Mutating a minibinder against an Arc family DNA-binding protein

The target is an Arc family DNA-binding protein from a Chloroflexota bacterium.

Target sequence: MTIQAIRLNLPDNLLRRLTETAEATQQSVDDVLLQTIRAGLPPNLERVPQRFHADLRWLNRLDDDTLRRVAASELDADKTVEYETLLEQNQRAQLTGDQNVRLNVLREEADLMMFRRAYAFALLKWRGNPNSESVVP

Starting binder: MLSLEEILDLMEILFKGAIELYEKRKKAGKKNKKPYFYFEKEIKKLNKMFDFVAELLEEIREKER

All structures and binding effects described here are computed predictions, not experimental observations.

The first variant makes the binder mutations P35→Y, F37→L, L46→V and R61→Q. P35 grazes target R107, F37 rests on target L87, L46 meets target M114, and R61 pairs with target D65 while lying against target R68. The variant ranks far worse than the start. It has no reliable modelled pose, so contacts cannot explain the loss.

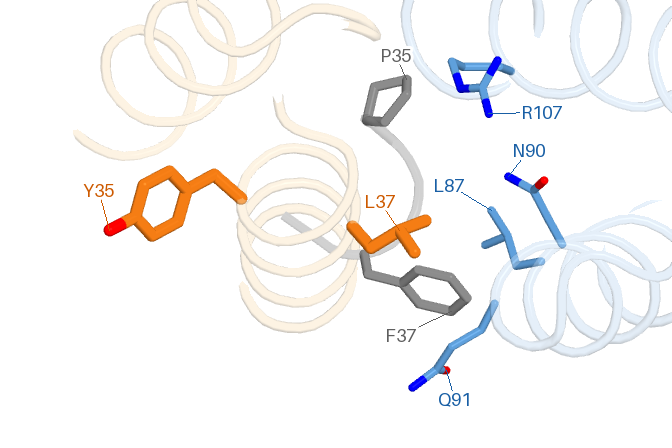
Binder F37→L and P35→Y near target L87, N90, Q91 and R107, with old side chains gray, new ones orange and target residues blue. Throughout, dashed lines are the polar contacts of just the one model drawn; a bond that most other predictions lack is treated as absent in the text.

The starting design remains the incumbent, the best so far, and receives E12→W, F37→K, V53→T and E58→D. E12 forms a salt bridge with target K125, F37 and V53 touch target L87 and F121 respectively, and E58 has no steady partner. The predicted effect is strongly negative. W12 spreads over target P43, A122 and K125, K37 shifts to target Q91, and D58 pairs with target R68. These gains may not repay a lost salt bridge and a more polar neighbor, T53, for target F121.

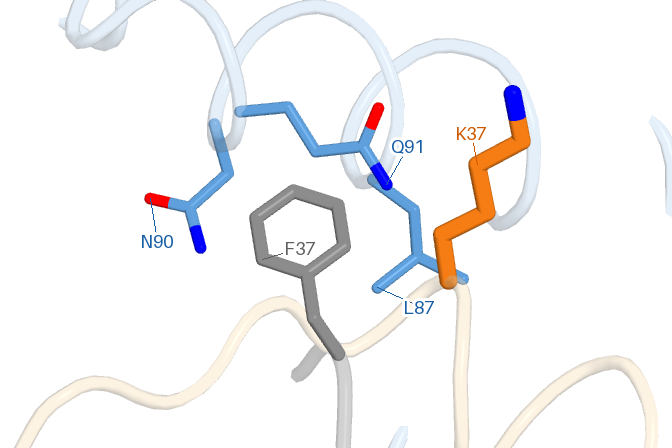
Binder F37→K beside target L87, N90 and Q91.

E12→D and V53→K alter the same binder partners of target K125 and F121. The calculation heavily disfavors the pair and yields no dependable pose. Aspartate may be too short for the salt bridge, or lysine may bring a charge into a nonpolar contact.

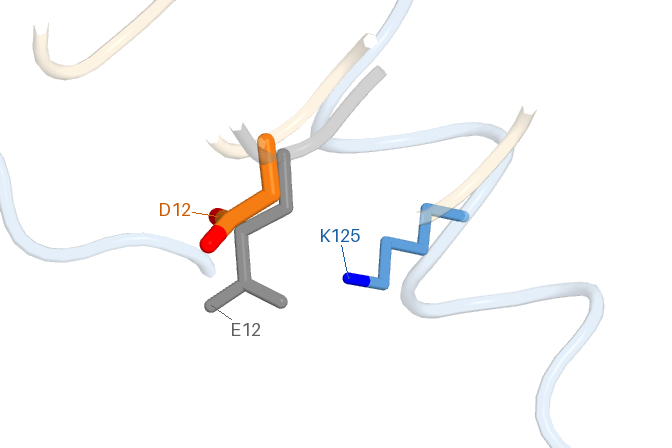
Binder E12→D with target K125.

F50→M changes a residue in the binder's second helix that lies against target R117, A118 and F121. The mutation is predicted to be helpful, and the variant becomes the incumbent. M50 keeps those neighbors and adds target M114, while binder L14 reaches target F121 and binder A18 reaches target F115. A flexible chain probably fits here better than a rigid ring, letting the first helix settle closer.

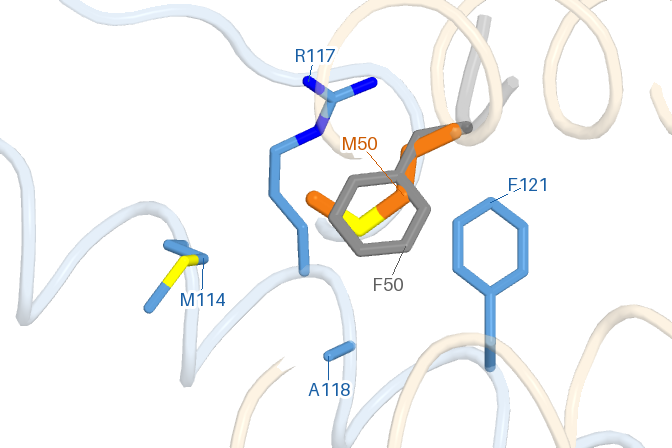
Binder F50→M among target M114, R117, A118 and F121.

Next come A18→L, where alanine faces target M114 and F115, and K44→Y, where lysine pairs with target E84. This is a much poorer predicted binder. L18 keeps the same partners and Y44 hydrogen-bonds to target E84, but binder M11, L14 and I19 lose their respective contacts with target L124, F121 and V48. The larger leucine may prop the first helix away, although the lost salt bridge could also matter.

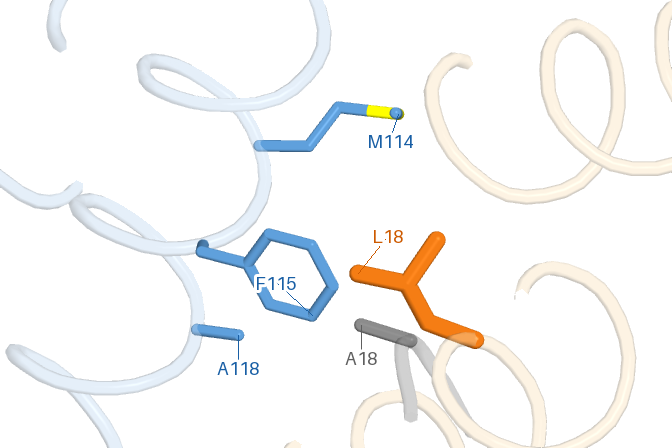
Binder A18→L facing target M114, F115 and A118.

K16→F replaces a binder lysine that has no lasting contact with the target. It is predicted to be harmless but brings no gain, and the incumbent stands. The ring only brushes target R47, which suggests that it buries too little surface to count.

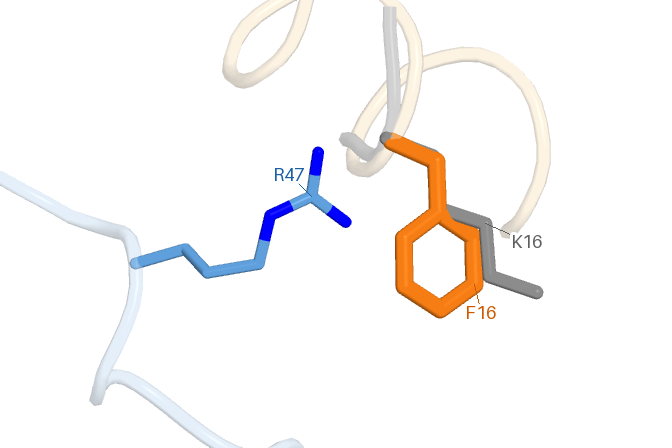
Binder K16→F near target R47.

Another variant combines R25→M, F37→Y, E40→V and N47→F. R25 pairs with target D111, and F37 now touches target L87, N90, L103 and R107. E40 hydrogen-bonds to target Y83, and N47 skims target M114 and R117. The combination ranks far worse. F47 lies against target M114 and R117, and Y37 against target L87 and Q91, but M25 and V40 cannot make the old polar links. Trading those for hydrophobic surface is a plausible cost.

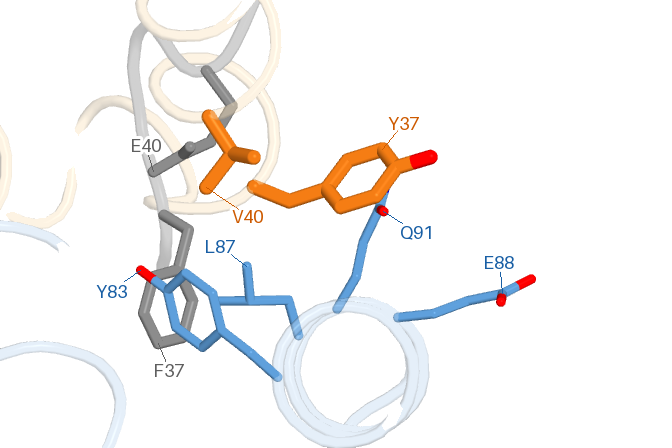
Binder F37→Y and E40→V near target Y83, L87, E88 and Q91, with the old binder overlaid on the new pose.

L14→Q and D51→L follow. L14 touches target F121, while D51 pairs with target R117 but sits near the like charge of target E74. The calculation favors this variant, and both mutations join M50 in the incumbent. Q14 still touches target F121, and L51 rests on target A72 and E74. Replacing repulsion with nonpolar contact may outweigh the lost salt bridge, though neither mutation is tested alone. Binder Y36 and E40 also gain polar links to target R107.

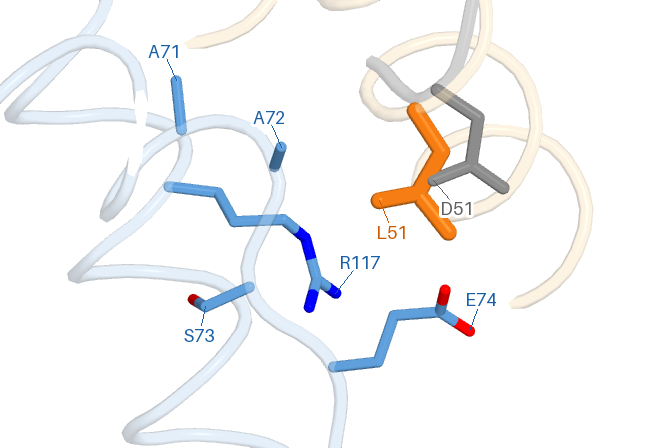
Binder D51→L beside target A71, A72, S73, E74 and R117.

Q14→L restores the leucine beside target F121, and F15→Y adds a hydroxyl to a ring surrounded by target P43, V48, A118, Y119 and A122. The ranking is about the same, so neither is kept. Y15 hydrogen-bonds to the backbone of target N44 but leaves target P43 and V48, perhaps an even exchange. L14 stays on target F121.

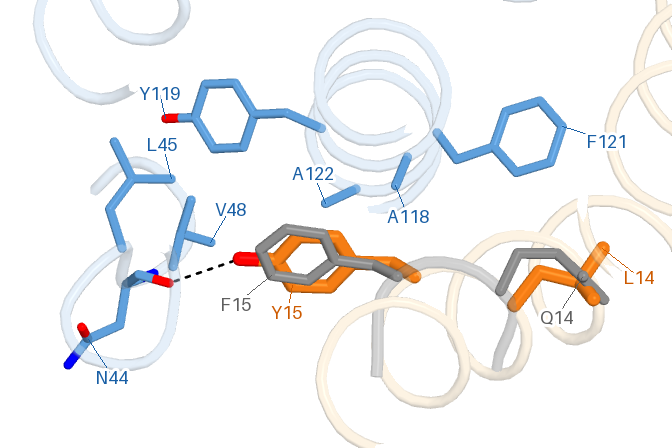
Binder F15→Y and Q14→L with target N44, L45, V48, A118, Y119, F121 and A122.

F37→H, N47→P, A54→I and E58→Y all fall in the binder's second helix. In the incumbent, F37 touches target N90 and Q91, N47 hydrogen-bonds to target R117, A54 nestles against target A71, A72 and F121, and E58 pairs with target R68. The set is predicted to be very harmful, and no trustworthy pose emerges. Proline, which lacks a backbone amide hydrogen, could disrupt the helix, but any of the changes may contribute.

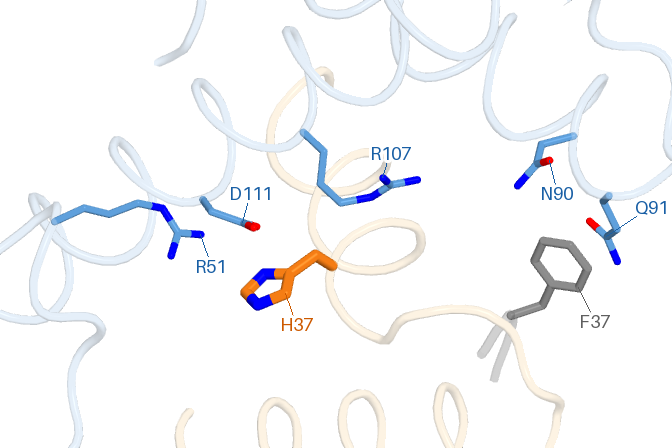
Binder F37→H near target N90, Q91 and R107, with the variant overlaid on the earlier pose.

The next variant carries M11→W, N47→R, L51→Y and R61→Q. M11 contacts target F121 and L124, N47 target M114 and R117, L51 target A72 and E74, and R61 target R68. It is strongly disfavored by the calculation. With no settled pose, crowding by the larger rings and repulsion between binder R47 and target R117 remain conjectures.

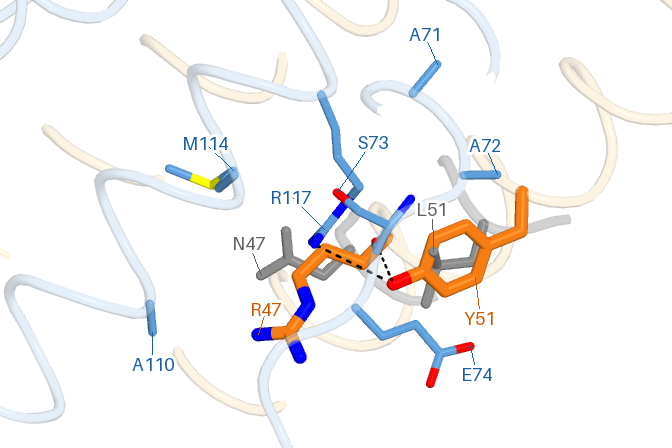
Binder L51→Y and N47→R near target A72, E74, M114 and R117.

F15→Y and F37→Y add hydroxyls to the binder ring beside target V48 and Y119 and to the one on target N90 and Q91. The result is a far poorer predicted binder. Y15 again reaches the backbone of target N44 while leaving target P43 and V48, and Y37 retains only target Q91. These modest shifts do not explain so large a drop.

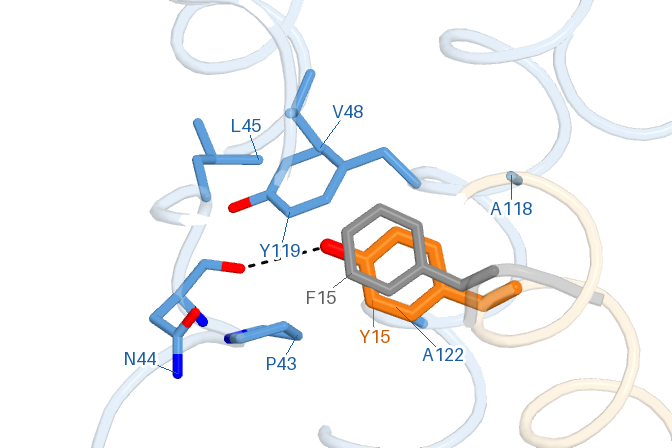
Binder F15→Y among target P43, N44, V48, A118, Y119 and A122.

F15→Y, in that same pocket, is then paired with L51→D, which replaces the leucine on target A72 and E74. The predicted effect is sharply negative, and the binder cannot be placed with confidence. Because Y15 is tolerated alongside Q14→L, suspicion falls on returning an acid to the vicinity of target E74, though its effect is not isolated.

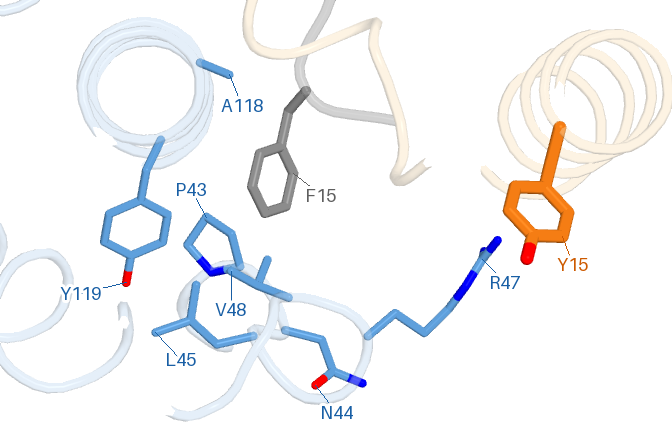
Binder F15→Y near target P43, N44, V48 and Y119, with the variant overlaid on the earlier pose.

R25→K, Y36→G, M50→L and R61→I come together. R25 pairs with target D111, Y36 hydrogen-bonds to target R107, M50 lies among target M114, R117, A118 and F121, and R61 adjoins target R68. The variant ranks much worse and lacks a credible pose. Glycine removes a hydrogen-bonding side chain and tends to loosen helices, and branched leucine may fit less well than methionine, but the cause is unresolved.

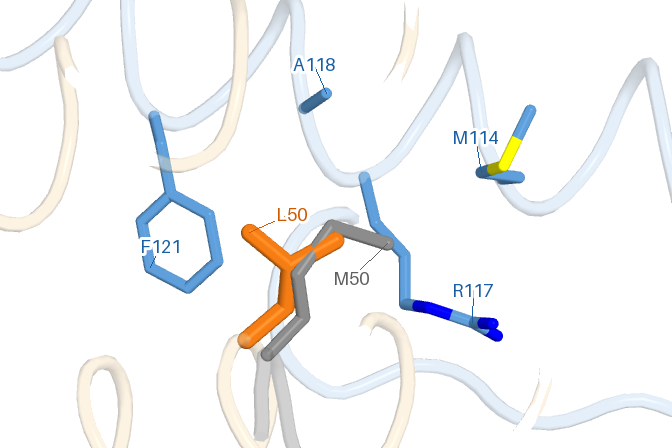
Binder M50→L among target M114, R117, A118 and F121.

A54→I alone enlarges the binder residue that meets target A71, A72 and F121. It is predicted to be highly harmful. No convincing pose remains, and the likely reading is that the helix passes too close to the target here to admit a bulky, branched side chain. This mutation could also account for the loss in the earlier variant that contains it.

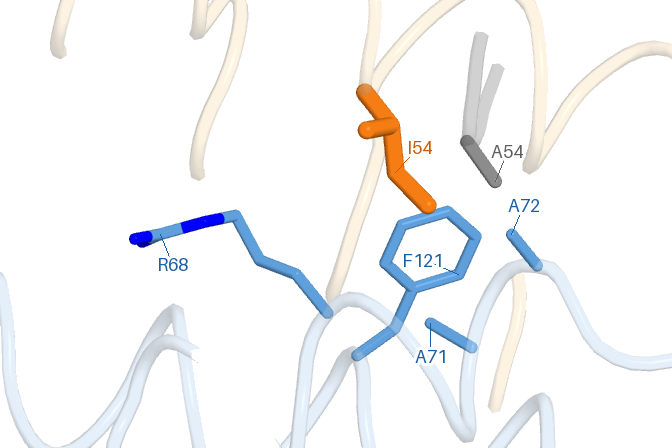
Binder A54→I facing target R68, A71, A72 and F121.

Another variant joins F15→Y, E20→S, F37→Y and R61→I. F15 occupies the pocket by target V48 and Y119, E20 grazes target R47, F37 rests on target N90 and Q91, and R61 lies against the like charge of target R68. It ranks better and becomes the incumbent. Y15 bonds to the backbone of target N44 while now keeping target V48. Y37 hydrogen-bonds to target N90 and the backbone of target L87 and Q91, and I61 touches target R68 without repulsion.

Since the two tyrosines alone are strongly disfavored, E20→S, R61→I or both must make the difference. Relief of the charge clash is a reasonable guess, although every earlier variant that removes R61 ranks far worse in the company of other mutations.

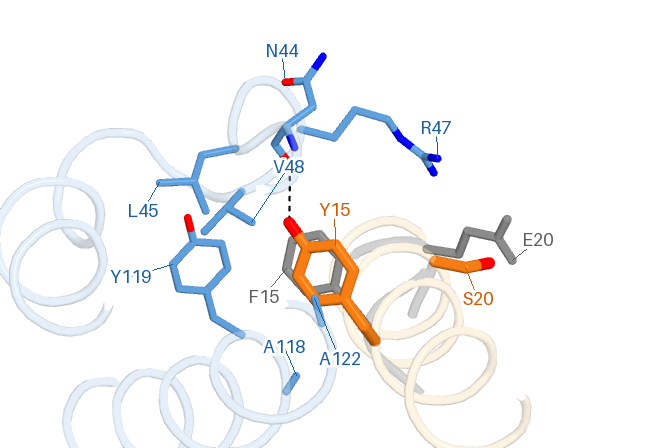
Binder F15→Y and E20→S with target N44, R47, V48, A118, Y119 and A122.

L57→I moves the branch point of a binder side chain that now rests on target R68. The calculation disfavors it by a wide margin. I57 keeps that contact and binder E12 regains its salt bridge to target K125, but binder L8 leaves target G128 and binder Y37 loses its bond to the backbone of target L87. Branching next to the backbone may shift the helices, though the contacts hardly explain the size of the effect.

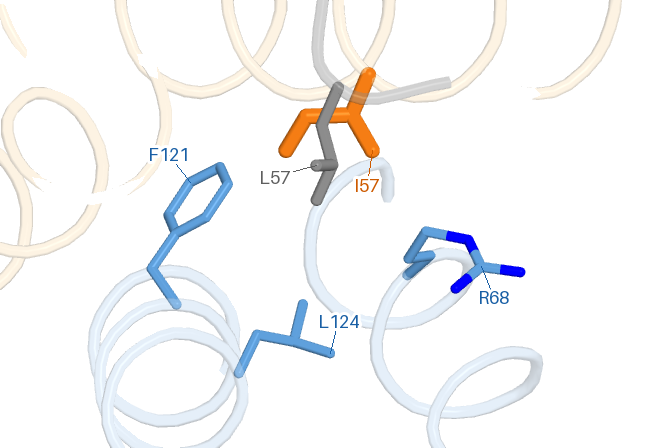
Binder L57→I near target R68, F121 and L124.

P35→A replaces a binder proline with no persistent target contact. The predicted effect is neutral, and the proline stays. Alanine is equally unengaged, which probably explains the tolerance, even though binder Y37 loses its bond to the backbone of target Q91.

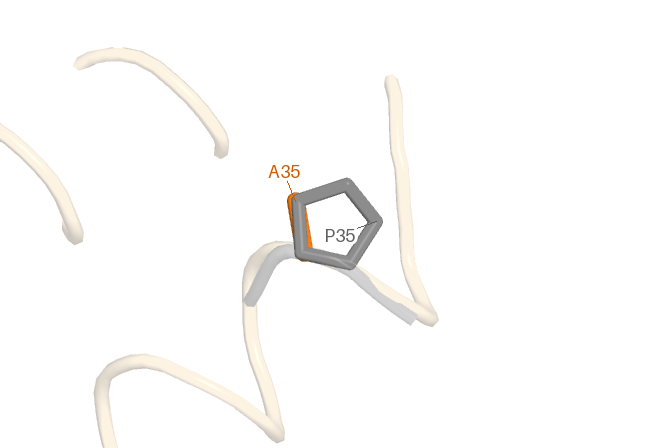
Binder P35→A, with no target residue near enough to draw.

Y15→F and Y22→F remove the binder hydroxyls that bond to the backbone of target N44 and to target R51, respectively. The variant is a poorer predicted binder and is set aside. Both rings keep their packing partners, so at least one of the hydrogen bonds probably contributes. Binder Y36 also loses its bond to target R107.

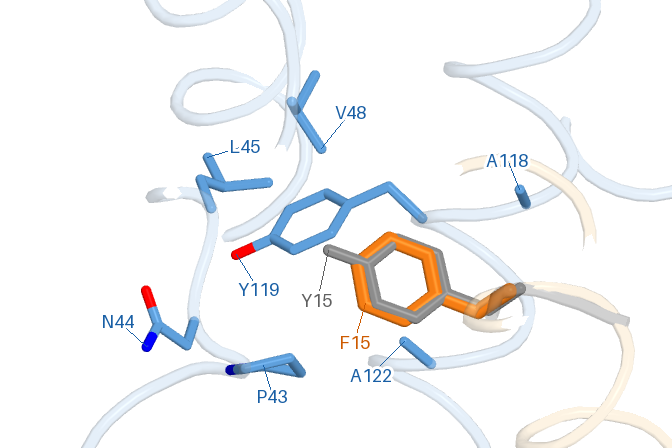
Binder Y15→F among target P43, N44, V48, A118, Y119 and A122.

The best design overall carries L14→Q, F15→Y, E20→S, F37→Y, F50→M, D51→L and R61→I. It ranks far better than the start, and its interface is modelled with confidence.

Final binder: MLSLEEILDLMEIQYKGAISLYEKRKKAGKKNKKPYYYFEKEIKKLNKMMLFVAELLEEIIEKER

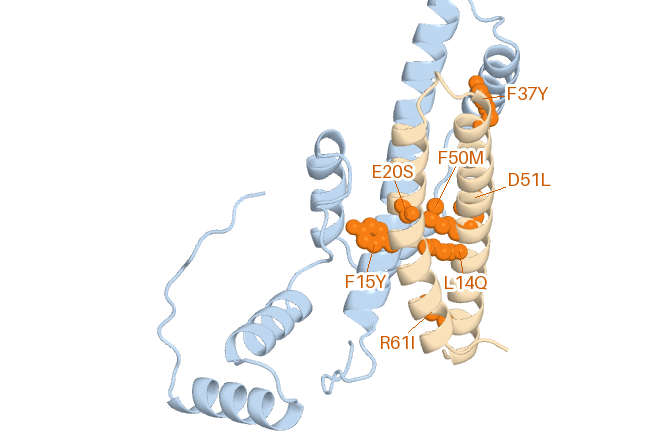
The final complex, with the target pale blue, the binder pale orange and side chains that differ from the start as orange spheres.

The predictions favor a binder whose two helices cover the largely nonpolar target stretch from M114 to L124 with closely fitted side chains. On the binder, that means flexible methionine at 50, alanine at 54 and probably at 18, and nonpolar residues such as M11 and V53 against target F121. Leucine is preferred to isoleucine at binder position 57. Uncharged residues at binder 51 and 61, opposite target E74 and R68, and hydrogen-bonding tyrosines at 15 and 37 are favored in particular combinations, with no assurance that each helps alone.

Around this core, the favored design keeps salt bridges from binder D9, E23, R25, E40, K44 and E58 to target K125, R47, D111, R107, E84 and R68, respectively, and hydrogen bonds from binder Y22, Y36 and N47 to target R51, R107 and R117. Binder positions 16 and 35 tolerate the changes tried. The calculations argue most directly against added bulk at binder 54 and, more tentatively, against charge in the nonpolar core, new proline or glycine in the second helix, and giving up polar partners merely to add hydrophobic surface.